# Tuning a nanobody against a KTSC domain protein

The target is the KTSC domain-containing protein from Methanobrevibacter arboriphilus.

Target sequence: MDRVPVNSKDLASVGYDPITQTLEVELLNKKIYHFYGVSNADHEDLLSADSHGTYFSKYIKEKYPYKKL

Starting nanobody, numbered sequentially along the chain: QVQLVESGGGLVQAGGSLRLSCAASGFTSSYVHLAWFRRAPGKEREFVAAISGVYDTTYYTDSVKGRFTISRDHAKNTVSLQMNSLRPEDTAVYYCARFLSLRYYGSESNVKYWGQGTRVTVSA

This is the structural model for those sequences.
């Protein structure tokens, strides 16, 4: 999955597949996670947010099931 | 410094067209959600149109659907509102806005930054 770099203290890059609704998140420690059932709106809001890390922690991390890769 | 600067307002006869433009600068993200709101004399500011930051998904209030088109130039970081088939009830000050969440795109409380506004007057 292609990822775009983000300017964040927690996240290094973010990718999204709208067909599978899978959000891929690379952390600064290089660990990669897949979050499932993530809406297009949550993906866009994450990238639009003033703080990517705050948005991720508040609206993604605790809301969606995930798998560490 | 975040800035939103509107232009393109003016006087036009009913049935005419105008194109509004908003230059956005000073944002840390290139994916910001942008919108147009308007305030008619004696009325509250109301949502007109929005465009999402990543996919350019567009949203419109019912009274402007089919007549107004919001578009974005990502290279210039500008948003435009093409207004066709204008009516006297479209008379308002039009504001460019940066909003935070797509779930609340029509809500003023979801707007973080406003432009100064540009006046549109539609004469009968």
């Amino acid at each position: 999955m292609d990822r775009v770099p983000v300017n964040s203290k927690d996240l290094a890059s973010v990718g999204y597949d709208p067909i599978t609704q899978t959000l891929e998140v690379e952390l600064l420690n290089k660990k990669i996670y897949h979050f499932y059932g993530v809406s297009n709106a949550d993906h866009e809001d994450l990238l639009s947010a003033d703080s990517h890390g705050t948005y991720f922690s508040k609206y993604i991390k605790e809301k969606y099931p995930y798998k560490k890769l | 410094q975040v800035q939103l600067v509107e232009s393109g307002g003016g006087l036009v006869q009913a049935g005419g067209s105008l194109r509004l433009s908003c230059a956005a600068s000073g944002f840390t993200s290139s994916y910001v959600h942008l919108a147009w709101f308007r305030r008619a004399p004696g009325k509250e500011r109301e949502f007109v149109a929005a465009i999402s930051g990543v996919y350019d998904t567009t949203y419109y209030t019912d009274s402007v659907k089919g007549r107004f088109t919001i578009s974005r130039d990502h290279a210039k970081n500008t948003v435009s509102l093409q207004m066709n088939s204008l009516r006297p009830e479209d008379t308002a000050v039009y504001y460019c806005a940066r909003f935070l969440s797509l779930r609340y795109y029509g809500s003023e409380s979801n707007v973080k930054y406003w432009g100064q506004g540009t006046r549109v007057t539609v004469s009968a």

All structures and outcomes here are computed predictions, and none has been confirmed by experiment.

## 1. What does His33Thr do?

Prediction: The variant is expected to bind far worse than the starting design, which serves as the first reference.

His33, in the nanobody's CDR1 loop, packs against target Glu44 and Ser48, hydrogen-bonds to Asp45, and bonds to Ser48 through its backbone. With threonine, no reliable binding pose emerges. The shorter side chain probably cannot span this patch.

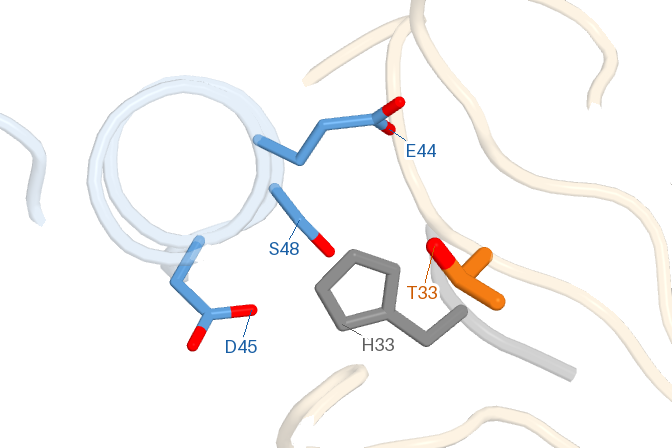
His33Thr, with the old side chain in gray, the new one in orange, and target Glu44, Asp45 and Ser48 in blue. Each close-up shows one of several predicted models, with close polar atoms joined by dashes; only those that persist from model to model count as bonds in the text.

## 2. How does Ser29Tyr + His33Tyr fare?

Prediction: This pair is expected to reduce affinity sharply.

In the reference, CDR1's Ser29 hydrogen-bonds to the backbone of target Leu47, while His33 engages the same helix. The variant cannot be placed with confidence, so its contacts are unknown. Tyrosine may be too bulky at either site.

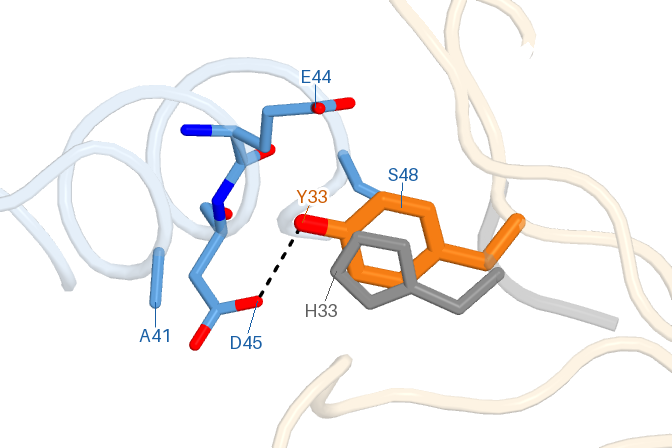
His33Tyr beside target Ala41, Glu44, Asp45 and Ser48.

## 3. What follows from Val32Ala + His33Asn + Gly106Asp?

Prediction: The variant is predicted to bind much worse.

Nanobody Val32 only grazes target Ser48, and Gly106 in CDR3 has no lasting contact. The new pose is again uncertain. Losing the well-connected His33 is the likeliest cause, though the three mutations are not separated here.

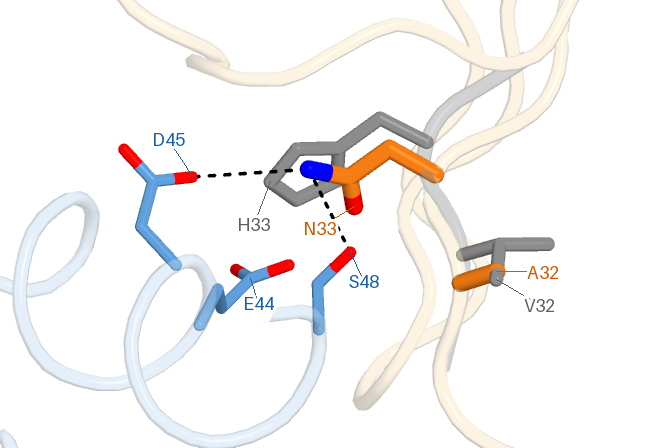
His33Asn and Val32Ala near target Glu44, Asp45 and Ser48.

## 4. What happens with Ser52Arg + Tyr55Val?

Prediction: These CDR2 mutations are expected to reduce affinity.

Arg52 replaces serine's hydrogen bond to target Glu44 with a salt bridge. However, Tyr55 lies against target Asn40, His43 and Glu44, with hydrogen bonds to His43 and Glu44, whereas valine merely brushes Glu44. Neighboring nanobody Val54 also loses its backbone bond to that glutamate. The charge pair apparently cannot compensate.

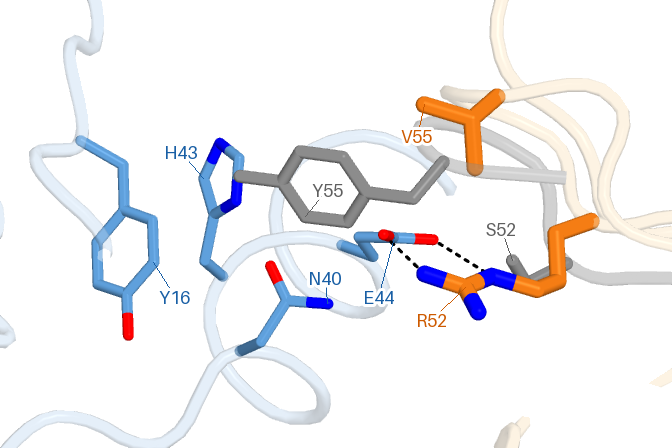
Tyr55Val and Ser52Arg with target Tyr16, Asn40, His43 and Glu44.

## 5. What is the effect of Val54Tyr?

Prediction: This mutation is expected to enhance affinity, and the variant becomes the reference.

Tyrosine keeps valine's packing against target Glu44 and Leu47 and its backbone bond to Glu44, while also reaching His43. Broader coverage of the helix by the ring plausibly outweighs what is lost elsewhere: nanobody Tyr55's packing against target Asn40, and nanobody Arg103's salt bridge to target Asp42.

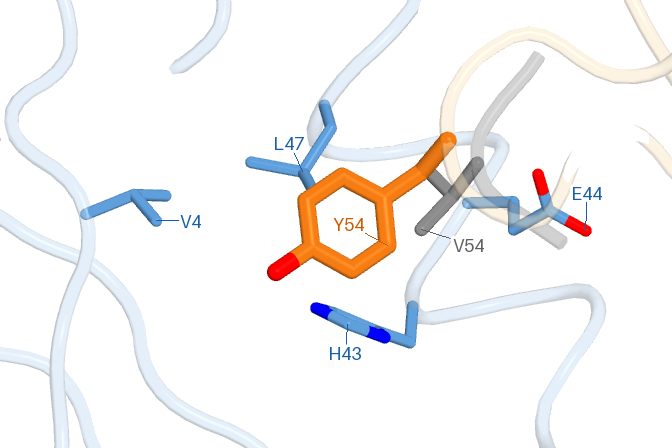
Val54Tyr with target Val4, His43, Glu44 and Leu47.

## 6. What does His33Asn do alone?

Prediction: Binding is predicted to be far worse than for the reference.

Asparagine preserves the hydrogen bond to target Asp45 and the backbone bond to Ser48, but gives up histidine's packing against Glu44 and Ser48. Nanobody Arg103 regains its bridge to target Asp42 without rescuing the variant. Hydrogen bonding alone seems insufficient at position 33, where the ring's fit probably matters too.

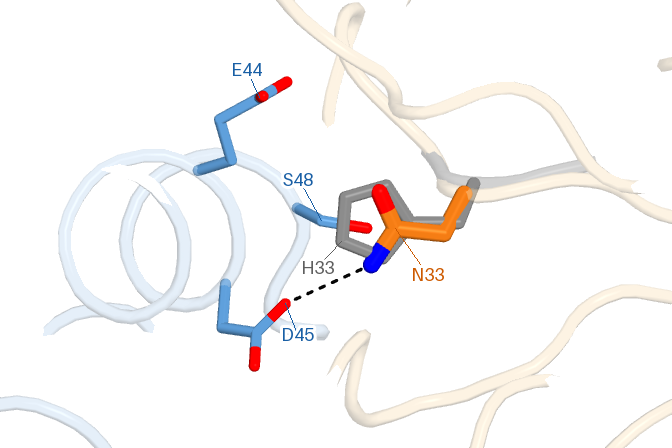
His33Asn facing target Glu44, Asp45 and Ser48.

## 7. How does Ser52Asp + Tyr54Leu compare?

Prediction: The pair is predicted to bind worse.

Asp52 puts a negative charge beside target Glu44, where serine offers a hydrogen bond. Leu54 keeps only the packing against target Leu47, and nanobody Tyr55 loses its hydrogen bonds to target His43 and Glu44. Repulsion and reduced packing could both contribute, despite new contacts from nanobody Tyr31 to target Val4 and Pro5.

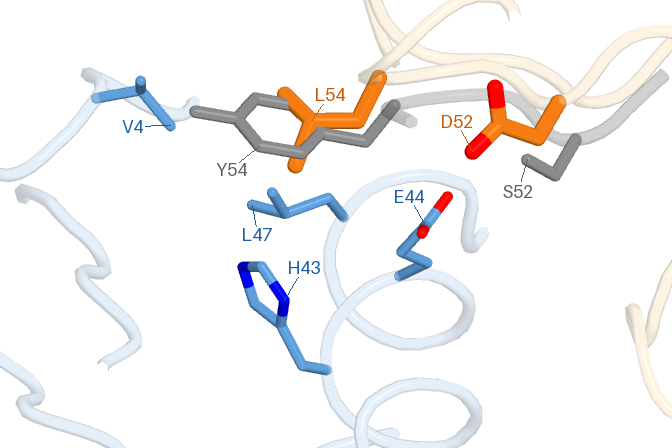
Tyr54Leu and Ser52Asp near target Val4, His43, Glu44 and Leu47.

## 8. What does Ser52Arg do alone?

Prediction: A large reduction in affinity is expected.

Arginine packs against target Glu44 and forms a salt bridge in place of serine's hydrogen bond. Yet nanobody Tyr31, Tyr54 and Tyr55 lose hydrogen bonds to target Ser48, Glu44 and His43, respectively. Accommodating the long side chain probably disturbs the surrounding interface, even though its charge is complementary.

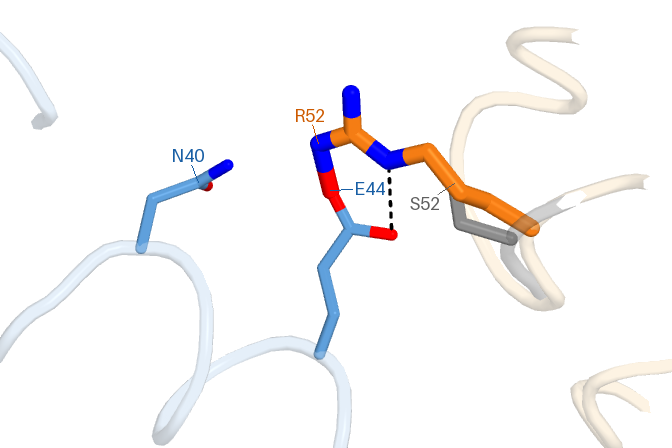
Ser52Arg beside target Asn40 and Glu44.

## 9. What comes of Thr28Lys + Tyr31Leu + Leu100Tyr?

Prediction: Together these are expected to reduce affinity.

In CDR1, Lys28 loses threonine's hydrogen bond to the backbone of target Asp50. Leu31 still rests on target Leu47 but lacks the backbone bond to Ser48, and nanobody Ser29 loses its bond to target Leu47. Position 100 in CDR3 only skims target Asp45 either way, which points toward loosened CDR1 hydrogen bonding as the cause.

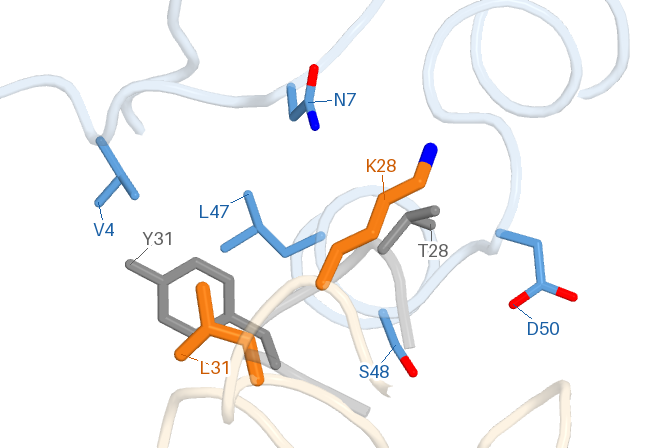
Tyr31Leu and Thr28Lys with target Val4, Asn7, Leu47, Ser48 and Asp50.

## 10. How does Thr28His + His33Gly fare?

Prediction: The variant is predicted to bind far worse.

His28 packs against target Asn7 and Asp50, hydrogen-bonding to the backbone of Asn7 instead of Asp50. Gly33 retains only its backbone bond to target Ser48. Although nanobody Arg103 gains contacts, the result matches the other His33 replacements, suggesting that the missing ring dominates.

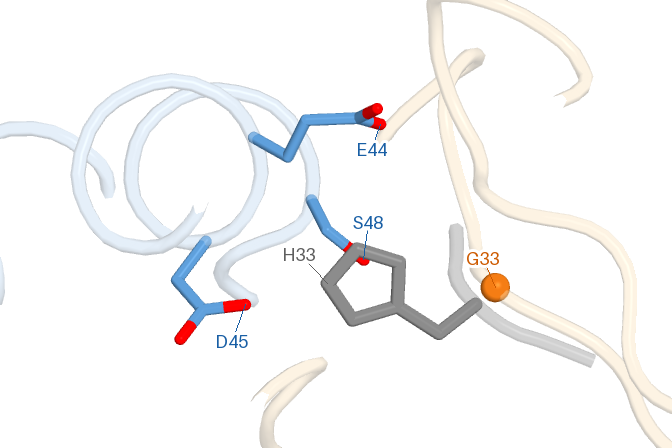
His33Gly opposite target Glu44, Asp45 and Ser48.

## 11. What happens with Gly53Trp + Leu102Ile?

Prediction: Affinity is expected to fall steeply.

Trp53 in CDR2, like glycine, makes only glancing contact. Ile102 in CDR3 keeps the packing against target Ala41 and the backbone bond to Asp45, but no longer packs against Glu44. Nanobody Tyr55 shifts its packing from target His43 to Asn40. These modest changes do not explain so large a drop.

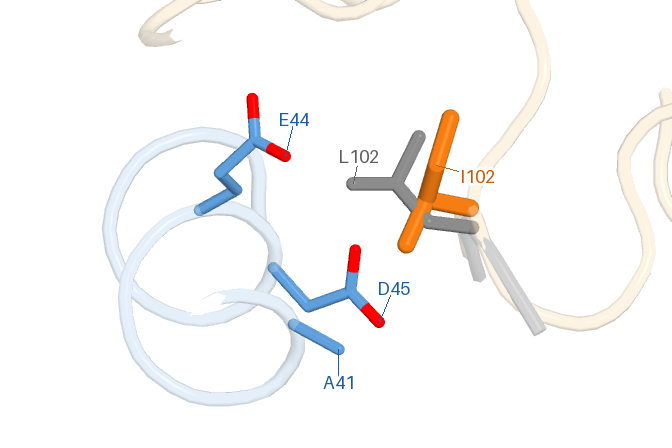
Leu102Ile near target Ala41, Glu44 and Asp45.

## 12. What is the effect of Ser101Arg + Leu102Met?

Prediction: This variant is predicted to bind better, so both mutations join Val54Tyr in the reference.

Ser101 hydrogen-bonds to target Asp45, whereas arginine forms a salt bridge with it and packs against both Asp45 and Tyr59. Met102 keeps the backbone bond to target Asp45 but loses leucine's packing against Ala41 and Glu44. A long, positive side chain suits this acidic helix, though its contribution is not isolated.

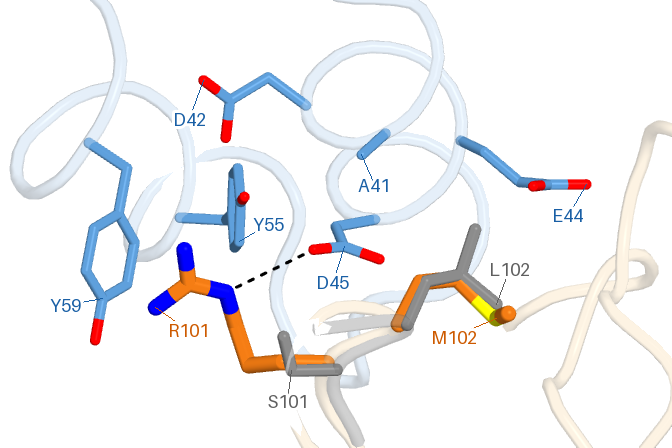
Ser101Arg and Leu102Met with target Ala41, Asp42, Glu44, Asp45, Tyr55 and Tyr59.

## 13. What follows from Tyr54Leu + Tyr55Trp + Arg101Trp?

Prediction: The combination is expected to reduce affinity greatly.

Leu54 holds on to target Leu47 but not His43 or Glu44. Trp55 packs against target His43 and Glu44 without tyrosine's hydrogen bonds. Trp101 lies against target Asp45, losing the salt bridge and the Tyr59 contact. Hydrophobic bulk appears to be a poor substitute for these polar interactions.

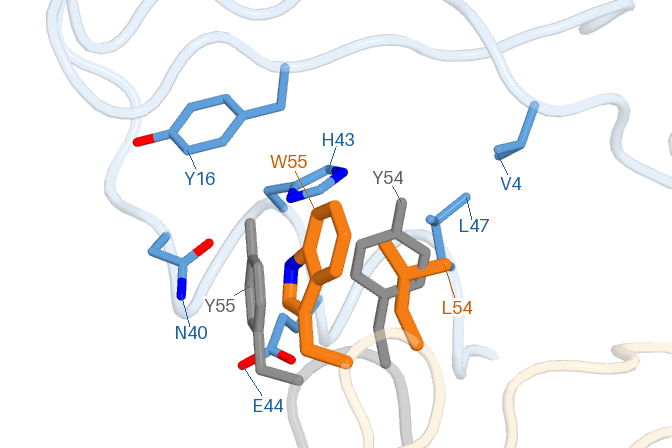
Tyr55Trp and Tyr54Leu among target residues including Asn40, His43, Glu44 and Leu47.

## 14. How does Val32Ile + Thr58Pro compare?

Prediction: Expected affinity is about the same, and the reference stays.

Ile32 grazes target Ser48 just as valine does, and position 58 in CDR2 has no persistent target contact before or after. Both substitutions seem tolerated because they lie outside the main contacts.

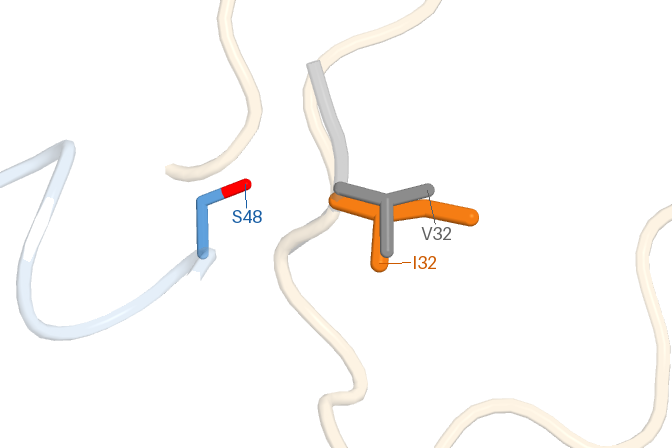
Val32Ile next to target Ser48.

## 15. What does Asp56Lys do?

Prediction: The variant is predicted to bind about equally well and is not carried forward.

Asp56 in CDR2 only brushes target Glu44, and lysine finds no stable partner. Nanobody Tyr54 stops packing against that glutamate at no evident cost. Positive charge seems to offer little unless it reaches an acidic side chain.

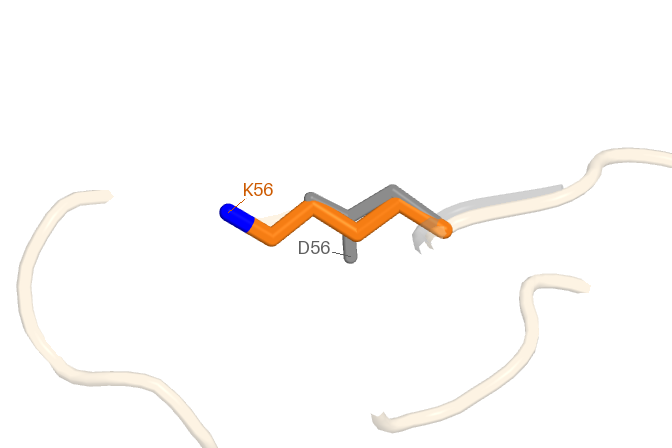
Asp56Lys, with no target residue near enough to be drawn.

## 16. What comes of Ser30Asp + Val32Ile + Met102Arg?

Prediction: These mutations are expected to enhance affinity, and all three enter the reference.

Arg102 keeps methionine's backbone bond to target Asp45 and adds a salt bridge to Glu44, a hydrogen bond to Asn40, and packing against Ala41 and Glu44. Nanobody position 30 still has no steady contact, and position 32 still only skims target Ser48. The contacts suggest Arg102 as the source of the gain, but no variant tests it alone.

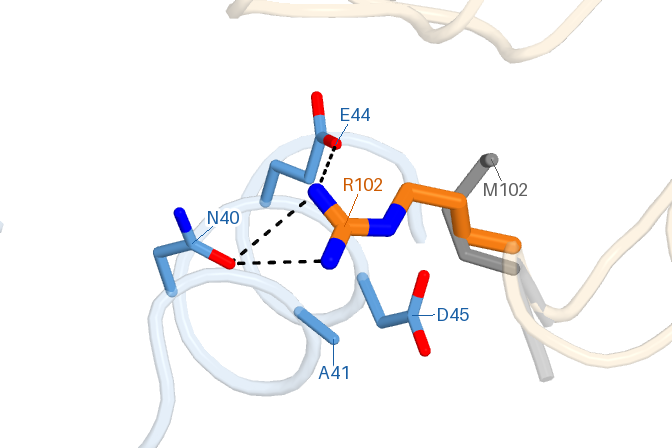
Met102Arg with target Asn40, Ala41, Glu44 and Asp45.

## 17. What happens with Ser29Ile + Tyr31Arg?

Prediction: The pair is predicted to bind much worse.

Ile29 loses serine's hydrogen bond to the backbone of target Leu47 and its packing against Ser48. Arg31 still packs against target Val4 and Leu47, but trades the backbone bond to Ser48 for a bond to the backbone of Pro5. Nanobody Thr28 and Arg98 also lose hydrogen bonds to target Asp50 and Ser48, respectively, suggesting disruption around the end of the helix.

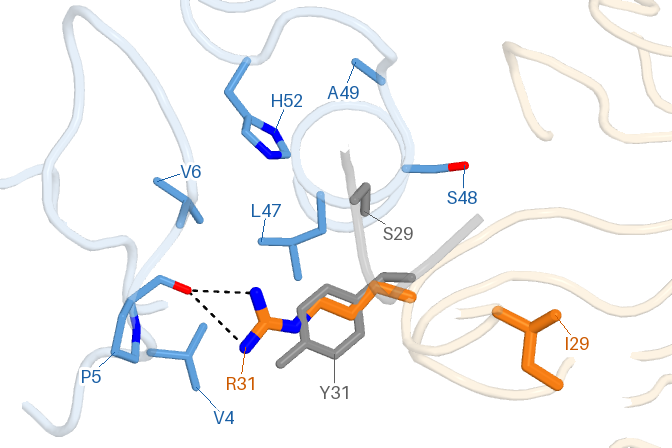
Tyr31Arg and Ser29Ile among target residues including Val4, Pro5, Leu47 and Ser48.

## 18. How does Tyr54Val + Arg102Leu fare?

Prediction: Restoring these starting residues is expected to reduce affinity.

Val54 packs against target Glu44 and Leu47 but does not reach His43. Leu102 retains the contact with target Ala41 and the backbone bond to Asp45, while losing arginine's interactions with Glu44 and Asn40. Either loss could contribute, consistent with variants 5 and 16.

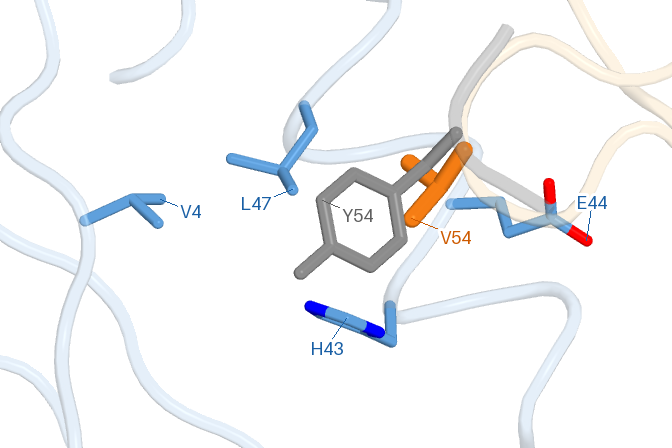
Tyr54Val beside target Val4, His43, Glu44 and Leu47.

## What this target wants from a binder

The best design overall is variant 16, carrying Ser30Asp + Val32Ile + Val54Tyr + Ser101Arg + Leu102Arg relative to the start. It is predicted to bind far better than the starting nanobody, with a confidently modelled interface.

Final sequence: QVQLVESGGGLVQAGGSLRLSCAASGFTSDYIHLAWFRRAPGKEREFVAAISGYYDTTYYTDSVKGRFTISRDHAKNTVSLQMNSLRPEDTAVYYCARFLRRRYYGSESNVKYWGQGTRVTVSA

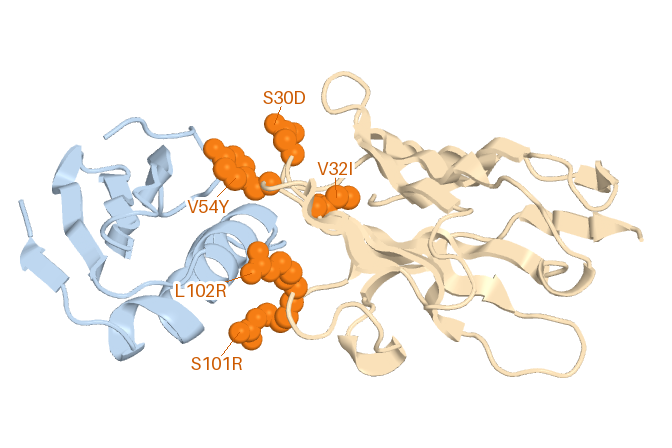
The final complex, with the target in pale blue, the nanobody in pale orange, and side chains that differ from the start as orange spheres.

The predictions favor a binder that grips the target's acidic helix from Asn40 to Ser48, along with nearby Asp50. In CDR3, they favor long, positive side chains that reach a partner. Arg101 pairs with target Asp42 and Asp45, Arg102 with target Glu44, and the unchanged Arg98 and Lys112 with target Asp50.

In CDR1, they favor histidine at 33, which combines ring packing with hydrogen bonding. Thr28, Ser29 and Tyr31 also appear worth keeping for their hydrogen bonds, though they are changed only in combinations. In CDR2, the preferred arrangement is a small, polar serine at 52, with tyrosines at 54 and 55 covering the helix.

The predictions argue against replacing nanobody His33, placing arginine or aspartate at 52, and exchanging polar contacts for hydrophobic bulk. New salt bridges appear to help only when the surrounding hydrogen bonds survive.